Client: Which surface of my target, a LytTR family transcriptional regulator from Bacillota, does this nanobody cover?

Target: MSCDDIVYFEKKGRQAVIHTISENFKANMTTEEIWKQLDDKVFAHIHVSYIINLGHIRAIDGDEVVMDNEERLLIARSHKQNLKEKHMEFVRRMV

Starting binder: QVQLVESGGGSVQAGGSLRLSCAASGNISNIYRMGWFRQGPGKEREGVASILLRGGRTYYTDSVKGRFTISQDNAKNTIYLQMNSLKPEDTAMYFCAGFEYGPFGGSPTDDPDYWGRGTQVTVSS

Co-folded model of the target and the binder:
């Protein structure tokens, strides 16, 4: 698997689905295990089931984030403020 | 190996325009982001603009917003910096930079993986 633009990780029981721009992969790892290896300046939890790449956010639309692969993912209420703060910091760091 | 080659620098009067180019070559498939940095006389190197190569999303430092535009030509593996309404304070060596993905995504914004040699921009009053 190339290190292409990973869009988000999705929890599937004891496995994770890695969603990229081009194709999806299953990993024999939990999203918790994946999170421990991720840069928290680039990735954020938005839901118990979703860890997203902040650089692939196309839009935040109410309770959903629209990702660059056109998928809409639910933002859990408890994650909204953290997402806004992390996204703002991400944008500031990109310069 | 990755090579970044800048061009388009030069001298211009205040209010003028310049267009910088940066061509990337070599094993570039793992680069997700490219950008421009500059270093003025006696100053620290600072970020100017960057672009995510997938999707084309752009970012700018405040002092250049509205005057500078970063863009890309995917077919040529080249990014550009169109600099309009140039001011003497824009005088600097301008460096192209490239950022690689990590194992699960991009690196933090702190340090580029690749640097060009730079191209001088001089803006006279």
């Amino acid at each position: 698997m190339s290190c292409d633009d990973i869009v988000y990780f999705e929890k599937k029981g004891r496995q994770a689905v890695i969603h990229t721009i081009s194709e999806n992969f299953k990993a024999n790892m939990t999203t918790e295990e994946i999170w421990k290896q991720l840069d928290d300046k680039v990735f954020a939890h938005i839901h118990v089931s979703y860890i997203i790449n902040l650089g692939h956010i196309r839009a935040i639309d109410g309770d959903e984030v629209v990702m660059d692969n056109e998928e809409r993912l639910l933002i859990a209420r408890s994650h909204k403020q953290n997402l806004k703060e992390k996204h703002m910091e991400f944008v500031r760091r990109m310069v | 190996q990755v090579q970044l080659v800048e061009s388009g620098g030069g001298s211009v009067q205040a209010g003028g325009s310049l267009r910088l180019s940066c061509a990337a070559s070599g094993n570039i498939s793992n680069i997700y982001r490219m950008g421009w940095f500059r270093q003025g006389p006696g100053k620290e190197r600072e970020g100017v603009a960057s672009i995510l190569l997938r999707g084309g999303r752009t970012y700018y430092t405040d002092s250049v917003k509205g005057r500078f535009t970063i863009s890309q030509d995917n077919a040529k593996n080249t990014i550009y910096l169109q600099m309009n309404s140039l001011k003497p304070e824009d005088t600097a060596m301008y460096f192209c930079a490239g950022f690689e993905y990590g194992p699960f995504g991009g690196s933090p914004t702190d340090d580029p993986d690749y640097w060009g040699r730079g191209t001088q921009v001089t803006v006279s009053s």

Consultant: Numbering each chain sequentially, it covers the target's acidic D4 and D5, a hydrophobic patch around F9 and L38, the region around G55 and D68, and the helix carrying M94. All structures here, and all verdicts on binding, are computed rather than measured.

Client: The starting binder is our reference. Its L52 rests against target G55 and M94, while T109 has no steady partner. Before I order L52H/T109D, does it hurt binding?

Consultant: Yes, predicted binding suffers. No reliable pose emerges, so explanations are tentative, but histidine may be too polar beside that methionine.

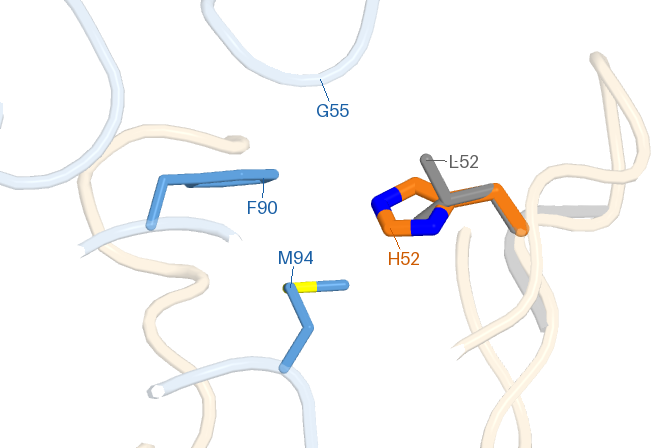
L52H overlaid on the reference pose near target G55, F90 and M94, with the old side chain gray, the new orange and target residues blue. Dashes in these pictures mark polar contacts in a single prediction; the text goes by what most predictions agree on, which may be fewer bonds.

Client: Binder R57 hydrogen-bonds to the target's I57 backbone and forms a salt bridge with its D68; binder G105 has no stable contact. What happens with R57F/G105Y?

Consultant: Modelled binding gets weaker, and the placement is uncertain. Phenylalanine can make neither polar interaction, which may explain it.

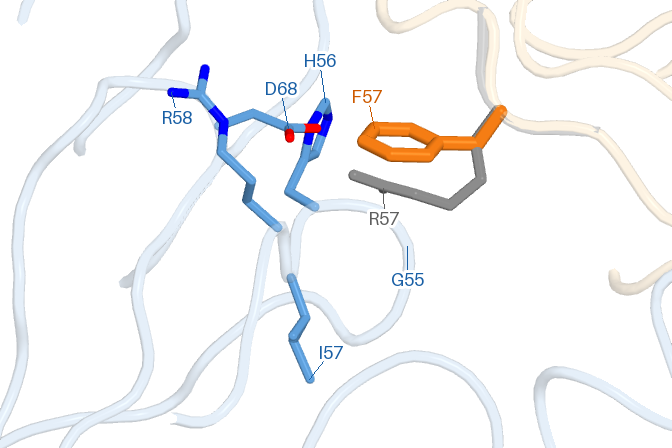
R57F overlaid near target I57, R58 and D68.

Client: Binder S50 hydrogen-bonds to the target's M94 backbone, and F104 nestles against target F9, Q37 and L38. Would S50L/F104M hurt the grip?

Consultant: Yes, it is expected to weaken binding. No dependable structure results; losing either the hydroxyl or the aromatic ring could be responsible.

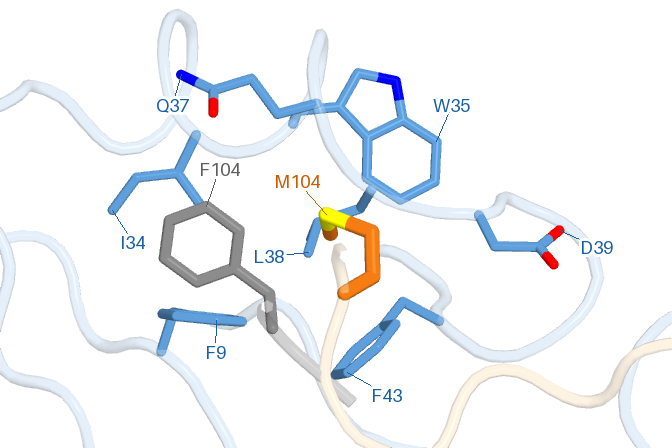
F104M overlaid near target F9, Q37 and L38.

Client: Binder R33 lies against target M94 and hydrogen-bonds to its backbone. Would R33H/T109F, which also changes the unengaged threonine, leave binding unaffected?

Consultant: No, predicted binding drops, without a clear pose. Histidine may be too short to reach that backbone.

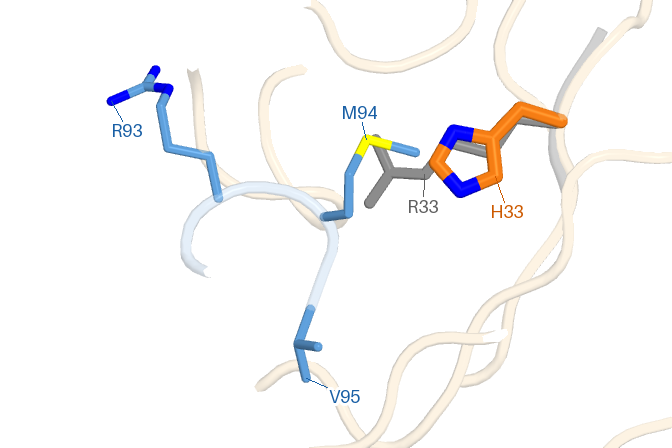
R33H overlaid near target R93, M94 and V95.

Client: Binder Y59 covers target V91 and shares target M94 with R33. Does R33I/Y59L compromise binding relative to the reference?

Consultant: Yes, in the prediction it does. The new contacts are unresolved, but two smaller side chains probably leave that methionine less enclosed.

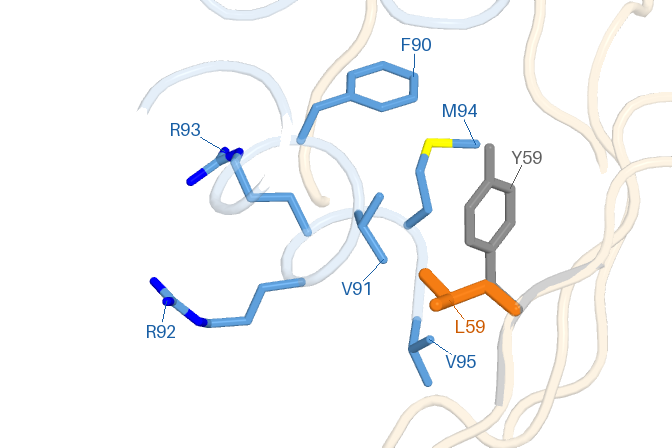
Y59L overlaid near target V91 and M94.

Client: R33Y/G105P replaces that same arginine on target M94, plus the unengaged glycine. Is my colleague right that it binds more poorly?

Consultant: Yes, the prediction agrees, and offers no settled pose. Tyrosine may miss arginine's hydrogen bond, or proline may constrain CDR3 awkwardly.

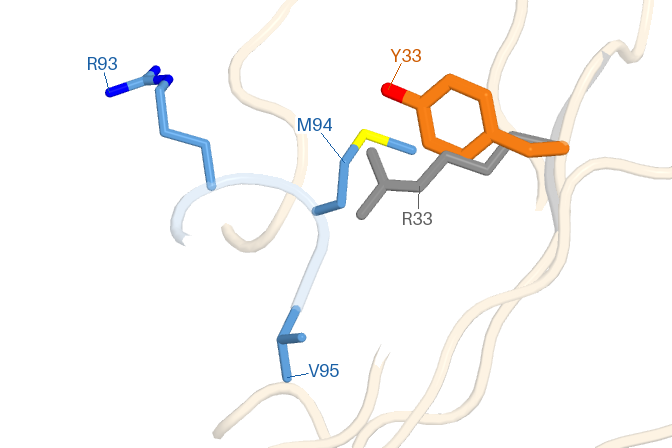
R33Y overlaid near target R93, M94 and V95.

Client: Binder R54 pairs with target D5, and F104 occupies the hydrophobic patch. Before R54I/F104A goes on the order sheet, does it hurt?

Consultant: Yes, computed binding suffers. The candidate cannot be placed reliably, plausibly because it gives up both a salt bridge and a large nonpolar contact.

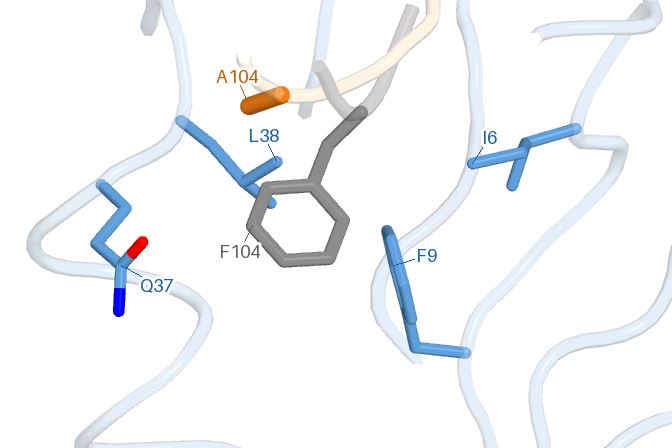
F104A overlaid near target I6, F9, Q37 and L38.

Client: Binder L52 and Y59 both touch target M94. What happens if we go with L52I/Y59T?

Consultant: Binding is predicted to weaken, with no trustworthy pose. Threonine may cover too little of the helix, though isoleucine's branching could also matter.

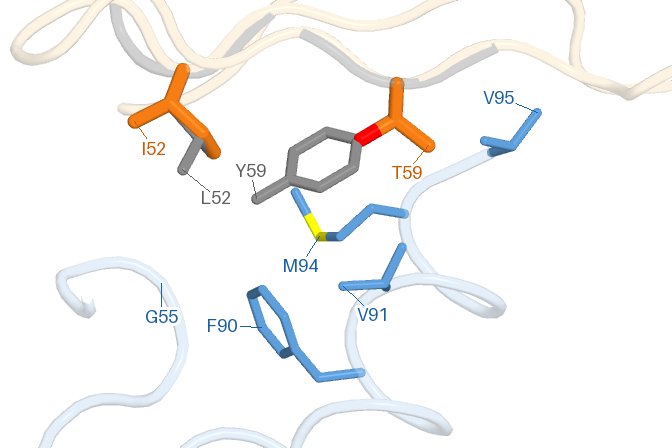
L52I/Y59T overlaid near target G55, V91 and M94.

Client: Binder R33 and S50 both hydrogen-bond to the target's M94 backbone. Would R33F/S50N loosen the grip?

Consultant: Yes, modelled binding weakens. The geometry is uncertain, but phenylalanine cannot donate that bond, and asparagine may not fit serine's space.

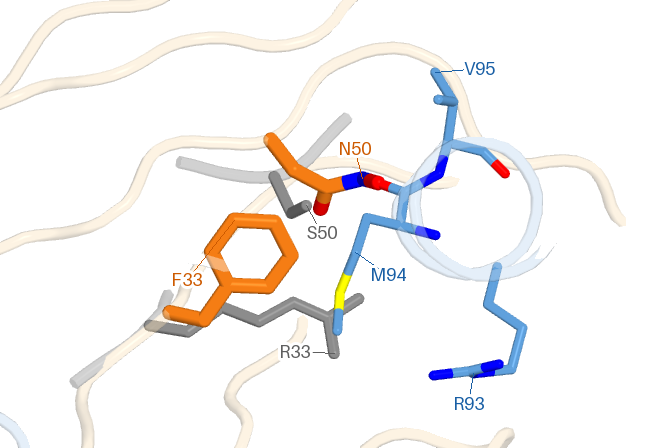
R33F/S50N beside target R93, M94 and V95.

Client: Binder R57 holds target I57 and D68, while P108 grazes target D39 and K41. Is it true that R57P/P108G leaves binding unaffected?

Consultant: No, it is expected to drop, and no convincing pose appears. Losing arginine's polar contacts or altering either loop's shape could explain that.

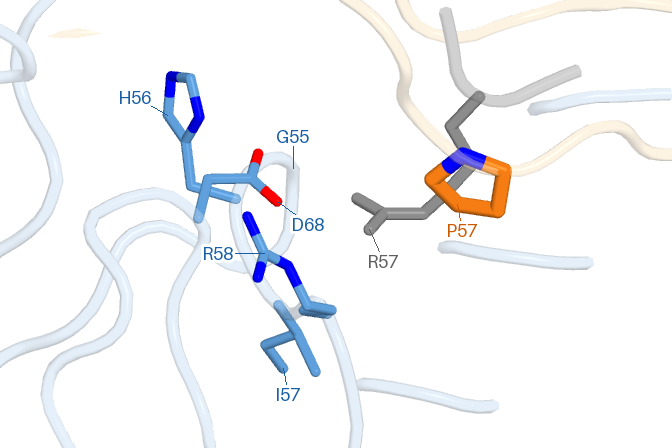
R57P beside target I57, R58 and D68.

Client: Take binder S50, on target M94, and F104, on the hydrophobic patch, again. Does S50N/F104V compromise binding?

Consultant: Yes, by prediction, so the starting binder remains the reference. The placement is unclear; valine may be too small to span the patch.

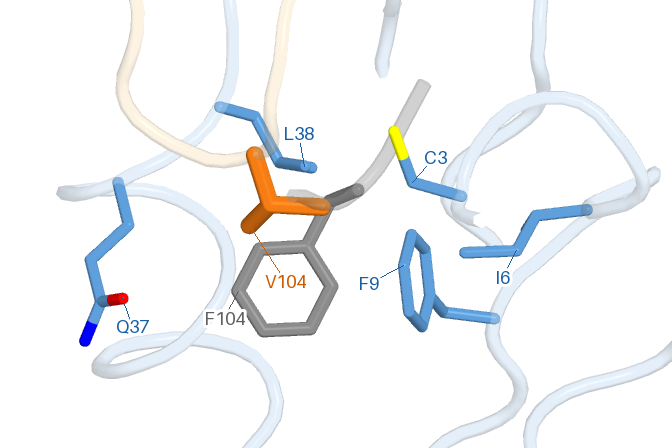
F104V beside target F9, Q37 and L38.

Client: L52I/P108S changes the leucine on target G55 and M94 and the proline skimming target D39 and K41. My colleague expects poorer binding. Do you?

Consultant: No, it is predicted to bind more strongly and becomes the reference. Binder I52 keeps both partners, and S108 just brushes target D39, so contacts don't explain the gain. It does suggest Y59T was the liability in L52I/Y59T.

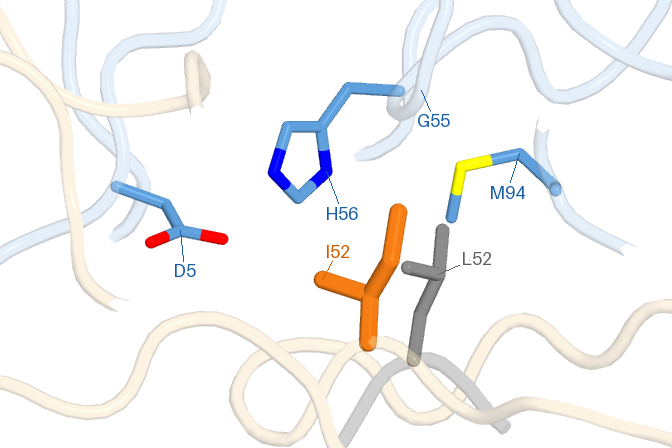
L52I beside target G55, H56 and M94.

Client: In this reference, binder Y101 touches and hydrogen-bonds to target D5, and D110 pairs with target K41. Before I order Y101R/D110N, does it hurt?

Consultant: No, it actually helps in the model, and both edits carry forward. R101 forms a salt bridge with target D5, and N110 hydrogen-bonds to the target's V95 backbone. Positive charge plausibly suits the acidic stretch, though neither edit is isolated. Elsewhere, binder F104 gains target I6 and F43, while I52 loses target M94.

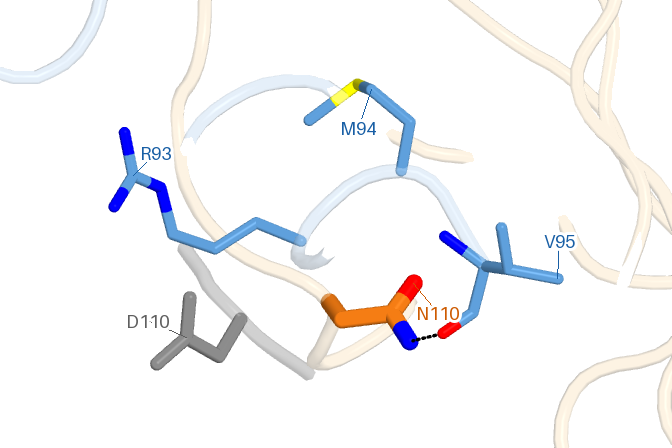
D110N near target R93, M94 and V95, with the old binder overlaid on the new pose.

Client: Binder F104 now sits against target I6, Q37, L38 and F43, and G105 skims target D5 and N53. What happens with F104Y/G105K?

Consultant: Predicted binding gets weaker, so the reference stands. The pose shifts, Y104 has no lasting contact, and K105 only brushes target Q37, L38 and D39. The patch may reject a hydroxyl, or the loop may need glycine's flexibility.

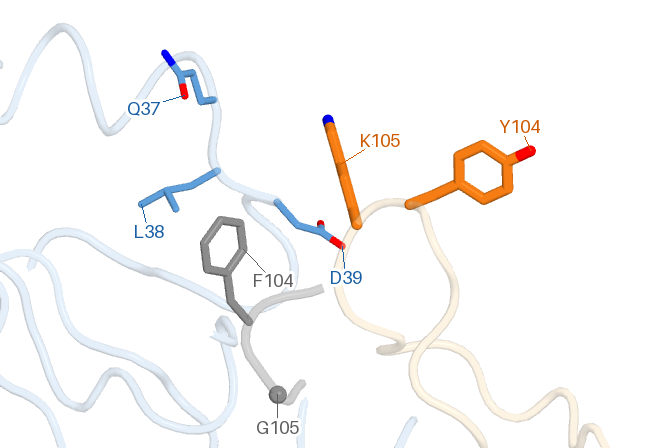
F104Y/G105K near target Q37, L38 and D39, with the old binder overlaid on the new pose.

Client: Binder G102 and P103 make no consistent contact. Would G102V/P103E hurt the grip?

Consultant: No, the computed grip improves, making this candidate the reference. The binder repositions: V102 forms a backbone-to-backbone hydrogen bond with target C3, E103 bonds to the target's M1 backbone, and Y32 meets target D4. Replacing glycine and proline may let CDR3 align with the target's N-terminus.

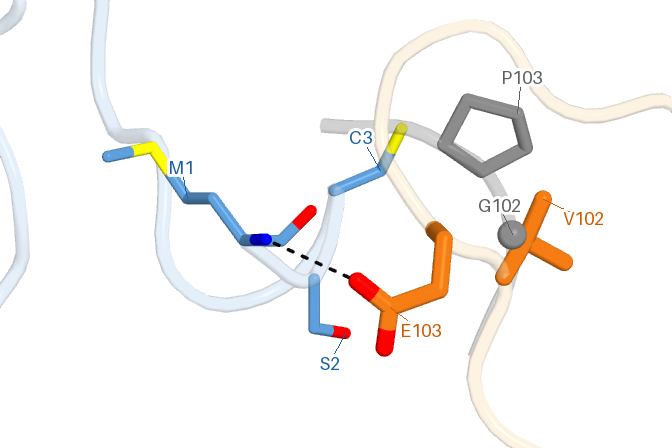
G102V/P103E beside target M1, S2 and C3.

Client: Binder R101 now touches target S2 and pairs with D4 and D5. F104 bonds backbone to backbone with target M1 and contacts its I6, I34, Q37 and L38. Would R101Y/F104W leave binding unaffected?

Consultant: No, predicted binding falls sharply, and neither edit is kept. No credible pose remains. Tyrosine forfeits the salt bridges, and tryptophan may be too bulky.

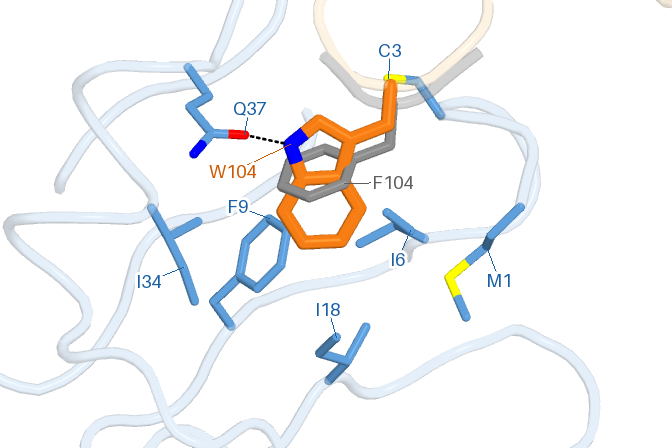
F104W beside target I6, F9, I34 and Q37.

Client: Binder I52 touches target M94, while the binder's own G55 has no steady partner. Does I52L/G55Y compromise binding relative to the reference?

Consultant: No, it is a predicted improvement, and both edits stay. The restored L52 reaches target G55 and M94, Y55 lies against target I21, H56 and D68, and F104 regains target F9. The added ring probably covers unused surface, though leucine may contribute.

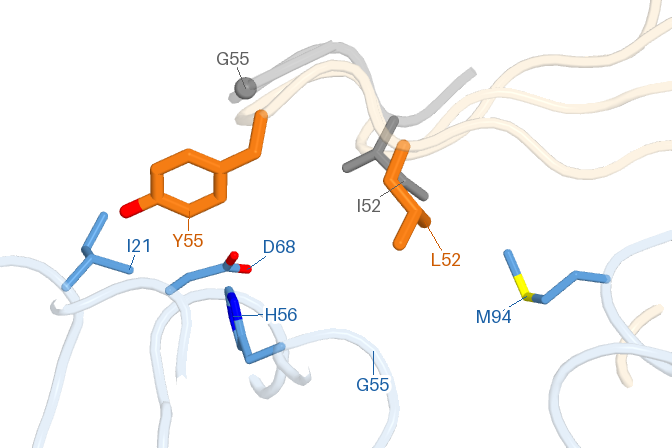
Binder edits I52L/G55Y beside target I21, G55, H56, D68 and M94.

Client: Which design is best overall?

Consultant: That candidate, which carries G55Y/Y101R/G102V/P103E/P108S/D110N. It is predicted to bind far better than the start, with a confidently modelled interface.

Its sequence: QVQLVESGGGSVQAGGSLRLSCAASGNISNIYRMGWFRQGPGKEREGVASILLRYGRTYYTDSVKGRFTISQDNAKNTIYLQMNSLKPEDTAMYFCAGFERVEFGGSSTNDPDYWGRGTQVTVSS

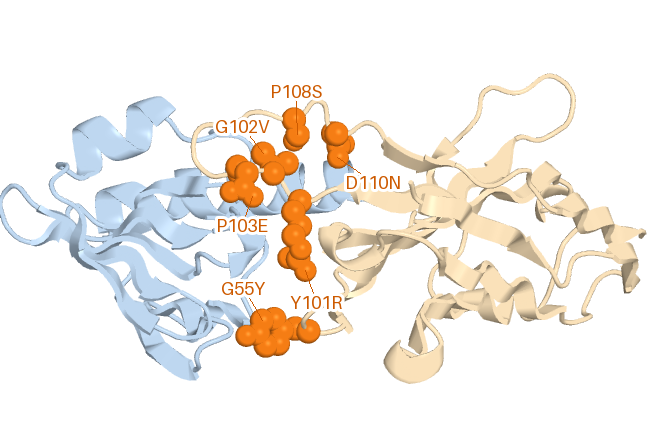
The final complex, with the target pale blue, the binder pale orange and side chains that differ from the start as orange spheres.

Client: So what does this target want from a binder?

Consultant: The predictions favor arginines at binder positions 54 and 101 facing target D4 and D5, phenylalanine at 104 on the hydrophobic patch, and a CDR3 that hydrogen-bonds to the target's N-terminal backbone. Around target M94, they favor hydrogen-bond donors at binder 33, 50 and 110, leucine or isoleucine at 52, and tyrosine at 59. Near target D68, they favor binder Y55 and R57.

Because edits come in pairs, individual credit remains an inference. Still, every candidate replacing binder R33, S50, R54, R57, Y59, F104 or G105 is predicted to bind worse, so avoid stripping those polar contacts, shrinking Y59, substituting that glycine, or making F104 smaller, larger or more polar.